Substitutions in an antibody Fv modelled against a Microviridae nonstructural protein

The target is a nonstructural protein from unclassified Microviridae, or possibly one domain of it: MLKAFSIFDNQTNVFHQPFFVEHHQVALRYFVSLCRDEKSDICKFPAAFNLFELGSFDEQSGEFLALEQKVNHGFASAYINQEK

The starting Fv, with each chain numbered sequentially: VH: QVQLVQSGAEVKKPGASVKVSCKASGYTSNLFFIHWVRQAPGQGLEWMGTIDMVTGITNYAQKFQGRVSMTRDTSTSTVYMELSSLRYEDTAVYYCARSDLDIDLDPSAPFQPPLEYWGQGTLVTVSS VL: QSVLTQPASVSGSPGQSITISCTGTSSDVGRYNGVSWYQQHPGKAPKLMIYEDSKLASGVSSRFSGSKSGNTASLTISGLQAEDEADYYCFSYLDDDKYVFGGGTKLTVL

Predicted starting complex, target first:
């Protein structure tokens, strides 16, 4: 079962093209990698973009299942300003 | 050093609720999960659920759905586990444990980080 | 069942090698890089020994090793010592953001 994710742009109220991964931690790795692209709007305005979980895709049946409520995994700013 | 310090032992009556705290220290970020794991006398380890310290999102074992609630206070780095409608079989040592959110890794890297740090445990006794 | 199957007990003599099995399914133990192992002495919190199926945790003796084949993970202890007498648990991710421990194995050193 894959989970479906999208980055939401709060400045334009538009979801980015969705992507699919096994777990939200993997989606966060991708999301954080985009935040490090100095040319990206996410890097420039990390408080304006957040990661949403939208639903799932069953690899055996080929069926999509949307969540009744999208899950907010937080804004880019929550992850890129942390000291290790 | 990373440390997890839990609240003290509790004695409760059947039907009551208990709230156990777990304070994390010795770190500079909230990029981790707290797991709750219990152990009844003479029994094995039982996973109860997780809370994400960044988002507060929780995931519970089906057995505890409807009876368990996990919350966090990011300002004090403290997690709370509340178990309601207590029964005699809820008598156990309750542990908190930490696993890191390894978000700086390549997406293809393993995503299941281990339970590296454990609290000392909190004995909850349910008796009349 | 969501519970991972471990033998209830295993015994060995000092200096011997023993192996503890942890059998699940393709949805848990059989998933990529998912199994960790914990040692617990009486009255103490569990301690991480092995993670990602076979990686040794910091400060843990190289007498401990882990492996996985199909839906079975294994913890091997070589050169068995008295202090290895403890309970041992495997731990795995389940699909849908849930986790599970094995039933536990009591190791006795004779």

All structures and binding outcomes here are computed, with no measurement behind them.

The first mutant combines heavy-chain P110E and Q112T. In the parent sequence (the best design so far), the Pro110 backbone hydrogen-bonds to target Arg29, while Gln112 has no steady contact. The pair is predicted to be harmless but brings no gain, so the parent stays. Thr112 hydrogen-bonds to target His23, a benefit perhaps offset by Glu110 lying near the like charge of target Glu22.

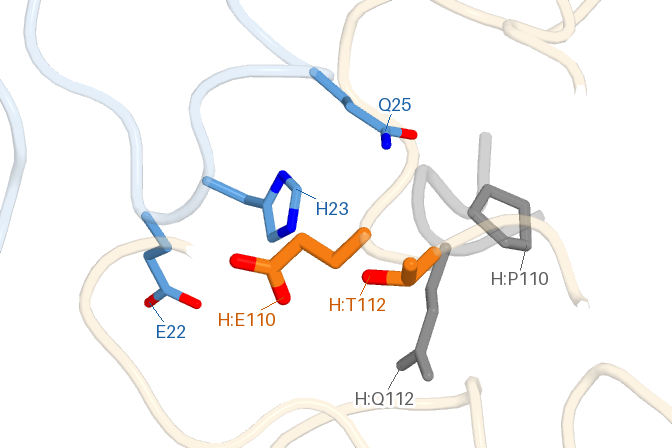
Heavy-chain P110E and Q112T near target Glu22, His23 and Gln25, with old side chains in gray (overlaid on the new pose), new ones in orange and target residues in blue. Dashes in these pictures mark polar contacts in a single prediction; the text counts only contacts that most of the models share.

Heavy-chain P110Y changes the same proline, alongside P113H at a position that grazes target Gln25. This mutant is less likely to bind, by the model. His113 hydrogen-bonds to target Arg29, but Tyr110 only brushes it. Removing both prolines may loosen the CDR-H3 loop.

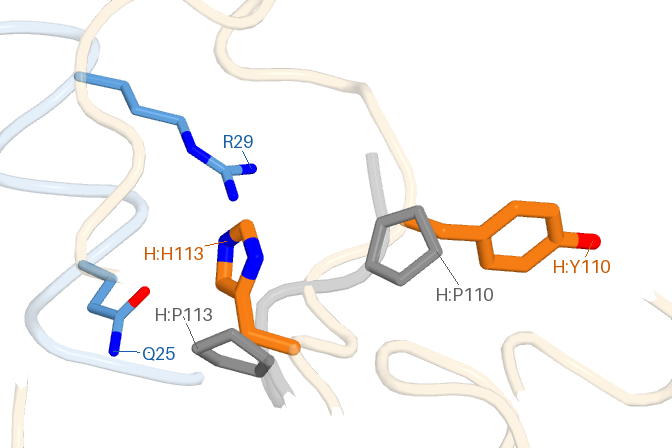
Heavy-chain P110Y and P113H with target Gln25 and Arg29.

Heavy-chain I103V shortens a side chain lying against target Leu28, Val32 and Tyr79, and light-chain L94A trims one with no steady contact. Predicted binding is essentially unchanged, and neither is kept. Val103 retains only Val32, suggesting that the longer reach of isoleucine is dispensable.

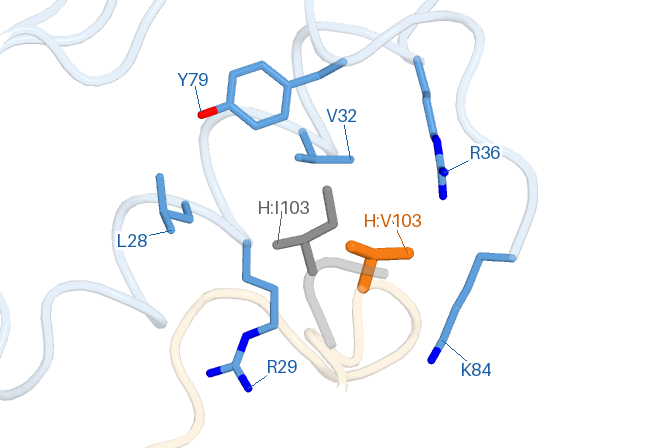
Heavy-chain I103V among target Leu28, Arg29, Val32, Arg36 and Tyr79.

Next come heavy-chain T55Y and D106E, where Thr55 rests on target His73 and Asp106 skims Arg29. The model finds the pair harmless, though no improvement on the parent. Tyr55 extends to target Gly74 and Glu106 remains marginal, so the extra bulk appears to be accommodated without much benefit.

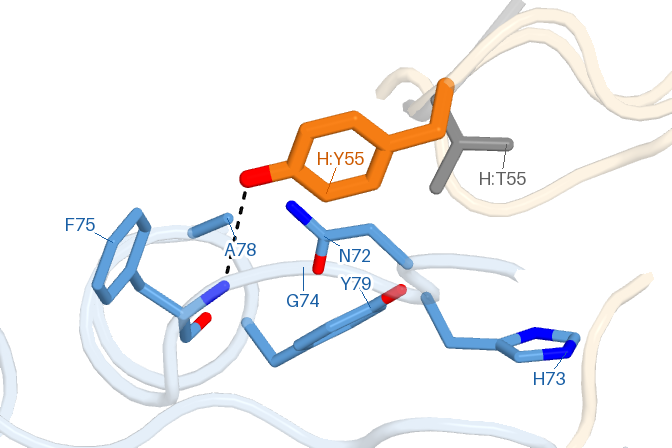
Heavy-chain T55Y beside target His73, Gly74 and Tyr79.

Heavy-chain T28L and L101K replace a threonine at the fringe of target Glu83 and a leucine against target Leu28. The mutant is about as likely to bind as the parent, by the model, and is set aside. The new leucine has no steady partner, while Lys101 lies along target Tyr79 and hydrogen-bonds to it. Its long aliphatic stem may stand in for leucine.

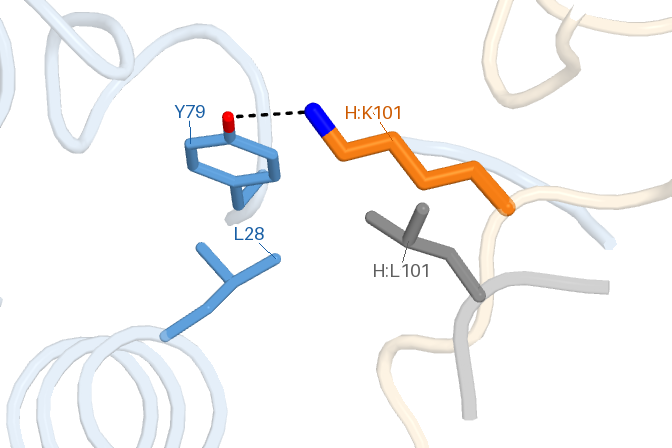
Heavy-chain L101K with target Leu28 and Tyr79.

Heavy-chain F33K alters the ring that meets target His24 and Gln25, and I103M alters the contact with Leu28, Val32 and Tyr79. Together they are predicted to be very harmful. The model cannot place the antibody reliably, so the new contacts are unknown. Trading an aromatic ring for a charge in a packed site is a plausible cause, though methionine may contribute.

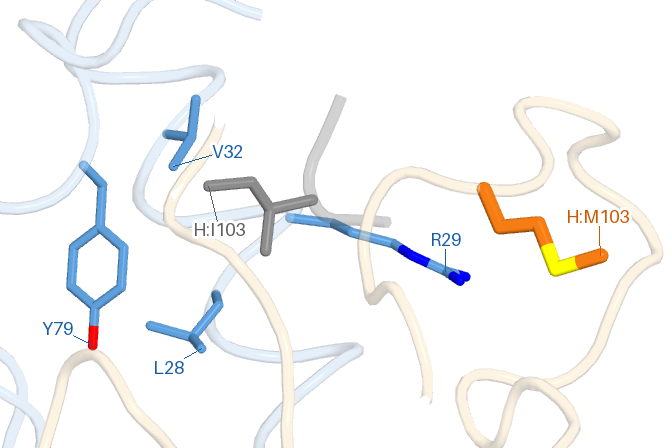
Heavy-chain I103M overlaid on the parent's pose, with target Leu28, Arg29, Val32 and Tyr79.

Heavy-chain P110R, at the backbone contact with target Arg29, is paired with light-chain D97V. Asp97 forms a salt bridge with target Lys3 and a hydrogen bond with His23. By the model, this mutant is far less likely to bind, and no dependable pose emerges. Valine cannot supply those polar bonds, and arginine might be repelled by Arg29.

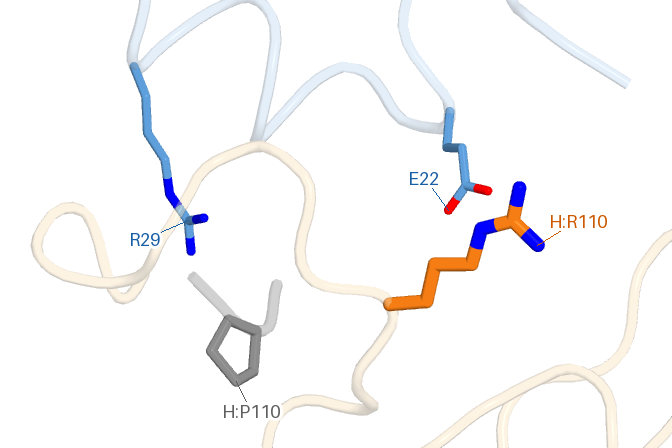
Heavy-chain P110R overlaid on the parent's pose, with target Glu22 and Arg29.

Heavy-chain L101D and light-chain Y93G remove side chains that sit against target Leu28 and His23, respectively. The combination is predicted to be harmful. Asp101 only skims target Gln25 and Arg29, and Gly93 has no steady contact. Lost packing at either site could account for this.

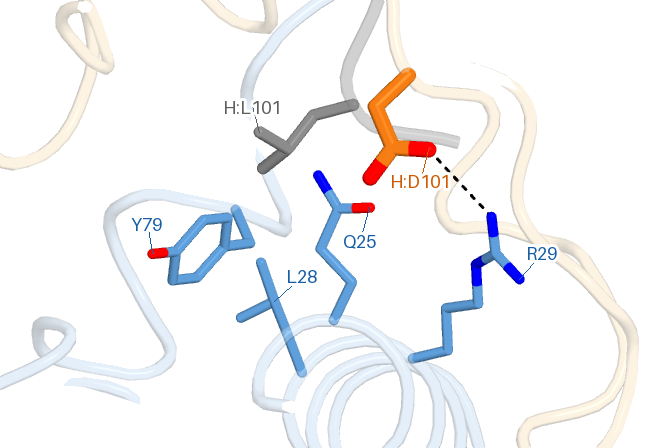
Heavy-chain L101D with target Gln25, Leu28, Arg29 and Tyr79.

Heavy-chain V54L enlarges a residue touching target Tyr79, while I103T puts a hydroxyl where isoleucine meets Leu28, Val32 and Tyr79. This mutant is more likely to bind, by the model, and becomes the parent sequence. Leu54 stays on Tyr79. Thr103 keeps Val32 and hydrogen-bonds to target Arg36, which loses its salt bridge with heavy-chain Asp104. Threonine seems suited to this boundary between nonpolar and charged surface, although leucine may share the credit.

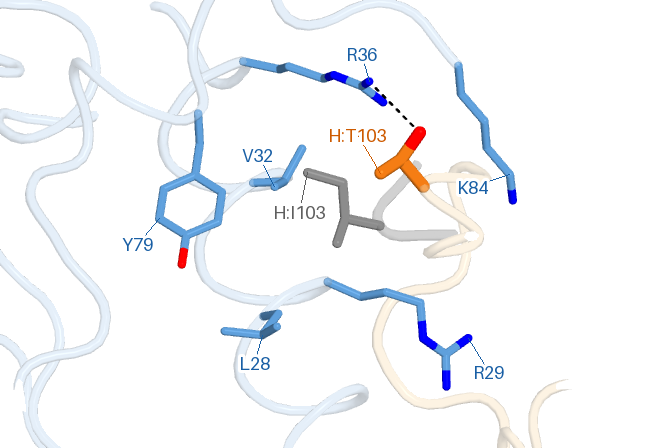
Heavy-chain I103T among target Leu28, Arg29, Val32, Arg36 and Tyr79.

In the new parent, heavy-chain Pro107 lies against target Arg29, Tyr30 and Ser33, and light-chain Asp97 bonds to Lys3 and His24, despite the nearby like charge of Glu53. Substituting them with P107E and D97G is predicted to be harmful. Glu107 makes no steady contact and Gly97 hardly reaches His24, so the mutant apparently gives up both a helix contact and a polar anchor.

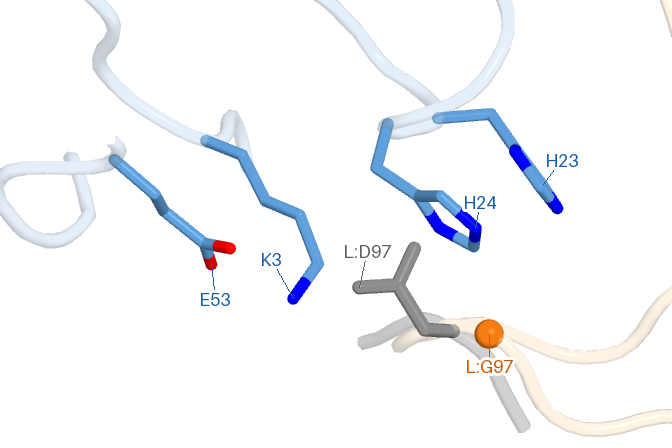
Light-chain D97G with target Lys3, His23, His24 and Glu53.

Heavy-chain L101P comes with light-chain Y93Q. Leu101 now touches target Gln25, Leu28 and Arg29, while Tyr93 rests on His23 and hydrogen-bonds to the Glu22 backbone. The model rates the mutant much less likely to bind and finds no reliable placement. Proline may distort CDR-H3, and glutamine lacks a ring to lay against His23.

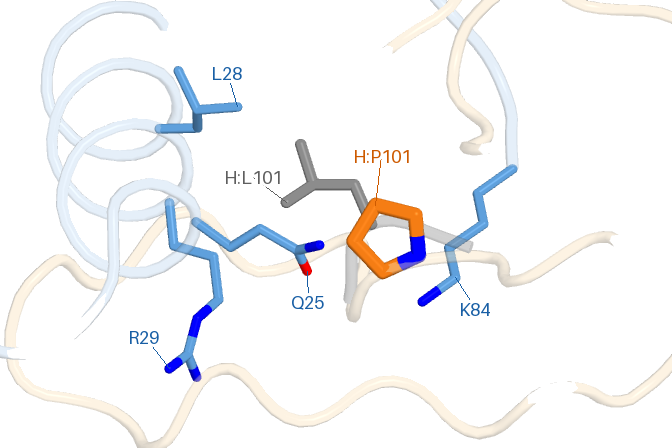
Heavy-chain L101P overlaid on the parent's pose, with target Gln25, Leu28, Arg29 and Lys84.

Light-chain D95L and D97E change the aspartate hydrogen-bonded to the backbone of target Met1 and the one bonded to Lys3 and His24. The predicted effect is harmful. Leu95 loses Met1, and Glu97 holds His24 but forms no salt bridge with Lys3. Light-chain Asp96 loses its bridge to Lys3 too, suggesting that the geometry of this acidic loop matters as well as its charge.

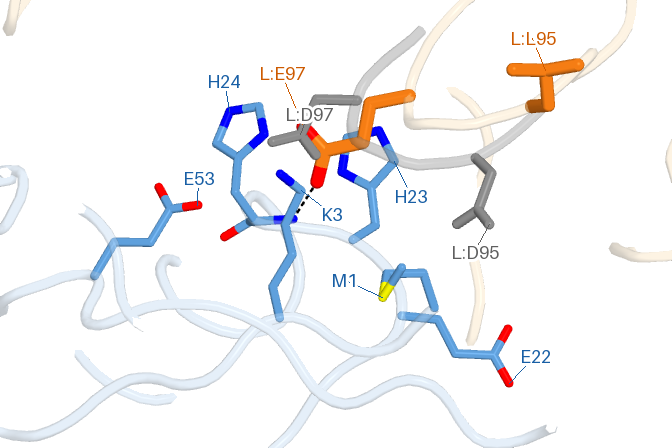
Light-chain D95L and D97E near target Met1, Lys3, His23, His24 and Glu53.

Heavy-chain D52F and P110E alter residues that only graze target Leu28 and Arg29, respectively. The pair is predicted to be helpful, and both enter the parent sequence. Phe52 settles against target Leu28 and Tyr79, and Glu110 against Glu22. A ring replacing a carboxylate beside a hydrophobic patch is the likelier source of the gain, since P110E brought no net benefit in its earlier pairing, but neither is tested alone.

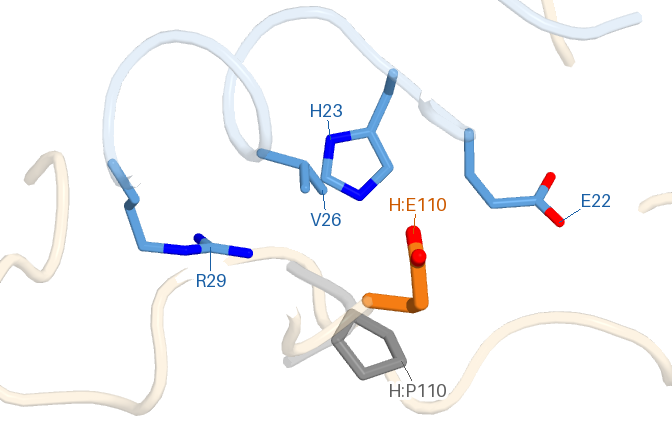
Heavy-chain P110E with target Glu22, His23, Val26 and Arg29.

Heavy-chain L54V and E110S shorten the residues lying against target Tyr79 and Gln82, and against Glu22. The resulting mutant is less likely to bind, by the model. Val54 meets Ala78 and Tyr79 but not Gln82, and Ser110 leaves Glu22 and just brushes Arg29. Both smaller side chains may fill their sites less well.

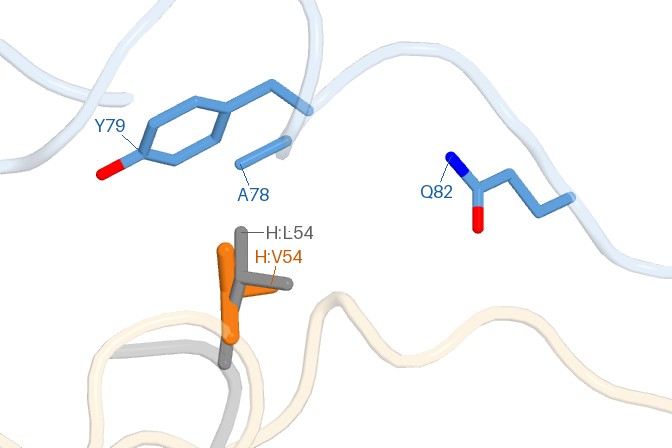
Heavy-chain L54V with target Ala78, Tyr79 and Gln82.

Heavy-chain L31I, at a contact with target Tyr79 and Gln82, accompanies light-chain D97S, at the link to Lys3 and His24. These substitutions are predicted to be strongly harmful. Ile31 keeps only Gln82, while Ser97 hydrogen-bonds to Lys3 and His24 but cannot form a salt bridge. The missing charge and the altered branching may both count, though such modest contact changes do not fully explain so large a drop.

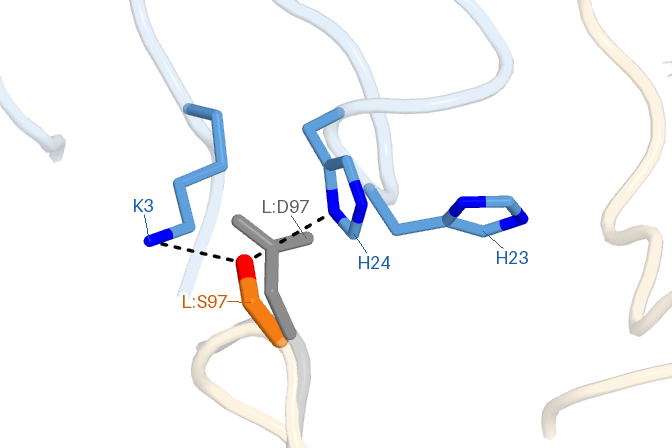
Light-chain D97S with target Lys3, His23 and His24.

Heavy-chain I57V trims a residue resting on target Val71 and His73, and L105R replaces one that has no steady contact in this parent. By the model, the mutant is more likely to bind, and both substitutions are carried forward. Val57 keeps the same partners and Arg105 finds no steady one, so the contacts leave the gain unexplained.

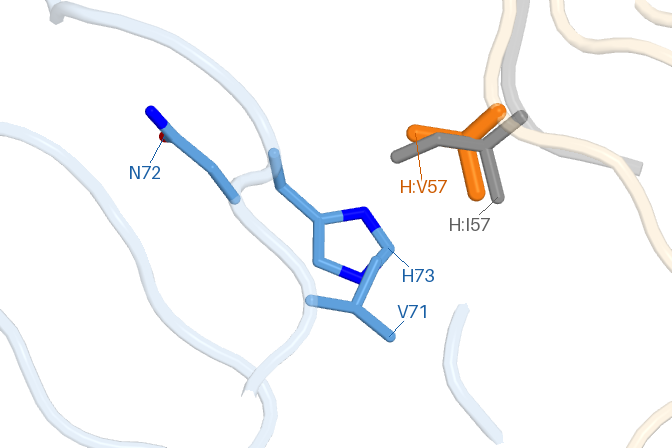
Heavy-chain I57V beside target Val71, Asn72 and His73.

Heavy-chain A109P changes a residue whose backbone hydrogen-bonds to target Arg29, and light-chain D97N neutralizes the partner of Lys3 and His24. The model predicts harm. Pro109 engages target Glu22 and His23 instead of Arg29, and Asn97 keeps His24 without the Lys3 salt bridge. The ionic pair may be worth more than relief from repulsion by target Glu53, although the shift at heavy-chain 109 could also be responsible.

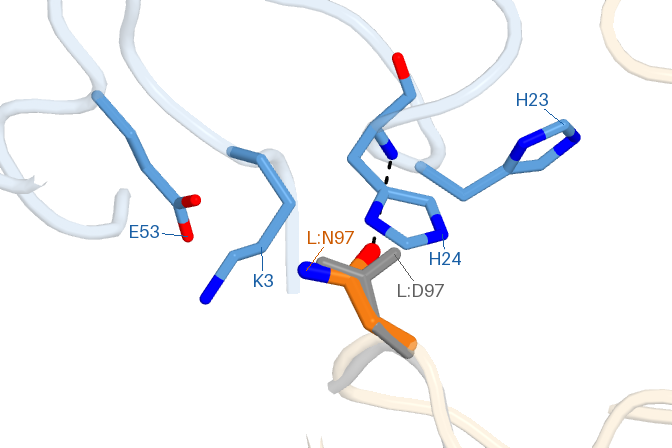
Light-chain D97N with target Lys3, His23, His24 and Glu53.

Heavy-chain L54V and V57I restore starting residues where Leu54 touches target Ala78, Tyr79 and Gln82, and Val57 touches Val71 and His73. This mutant is less likely to bind, by the model. Val54 keeps those partners, while Ile57 loses Val71. The difference probably lies in fine fit, and it agrees with the earlier results for both positions.

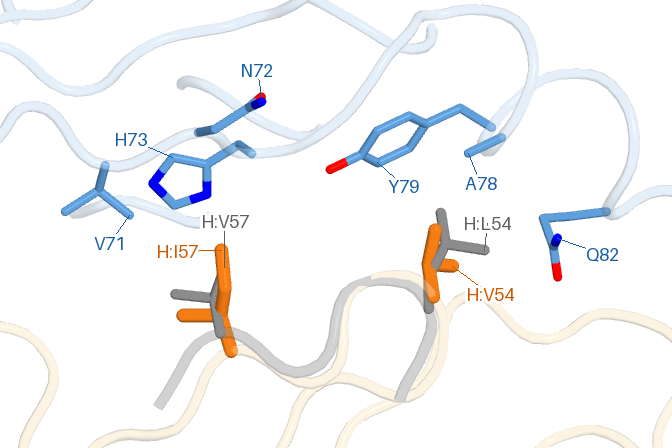
Heavy-chain L54V and V57I with target Val71, His73, Ala78, Tyr79 and Gln82.

The best design carries heavy-chain D52F, V54L, I57V, I103T, L105R and P110E, with the light chain unchanged. By the model, it is far more likely to bind than the starting Fv, and its interface is confidently predicted.

Its sequence is: VH: QVQLVQSGAEVKKPGASVKVSCKASGYTSNLFFIHWVRQAPGQGLEWMGTIFMLTGVTNYAQKFQGRVSMTRDTSTSTVYMELSSLRYEDTAVYYCARSDLDTDRDPSAEFQPPLEYWGQGTLVTVSS VL: QSVLTQPASVSGSPGQSITISCTGTSSDVGRYNGVSWYQQHPGKAPKLMIYEDSKLASGVSSRFSGSKSGNTASLTISGLQAEDEADYYCFSYLDDDKYVFGGGTKLTVL

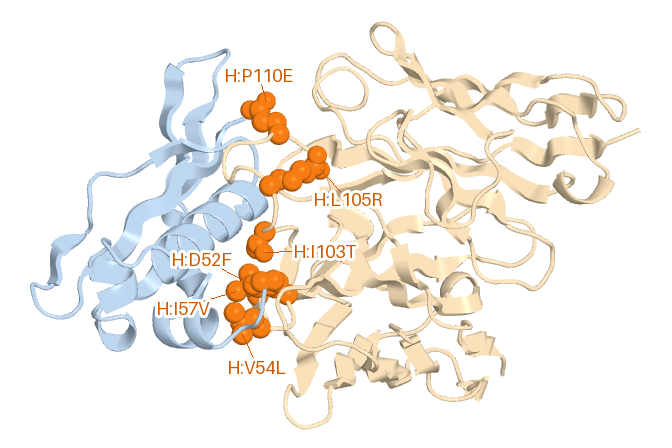
The final complex, with the target in pale blue, the binder in pale orange and side chains that differ from the start as orange spheres.

The predictions favor hydrophobic cover for target Leu28, Tyr79 and their neighbors, supplied by heavy-chain Phe33, Phe52, Leu54 and Leu101, with Leu31 against target Gln82 and a compact Val57 against target Val71 and His73. Along the target helix, they favor a small polar residue, heavy-chain Thr103, between Val32 and Arg36, with heavy-chain Pro107 and the Ala109 backbone engaging Arg29. Around the target's Lys3 and His24, they favor light-chain aspartates, above all Asp97, since every mutant replacing it is predicted to bind less well. Light-chain Tyr93 supplies a ring for target His23, and light-chain Arg31 a positive charge for target Glu22 and Glu59.

The same predictions argue against lysine at heavy-chain 33, valine at 54, aspartate or proline at 101 and arginine at 110, and against removing the ring at light-chain 93. Because every substitution is tested with a partner, each of these preferences remains an inference.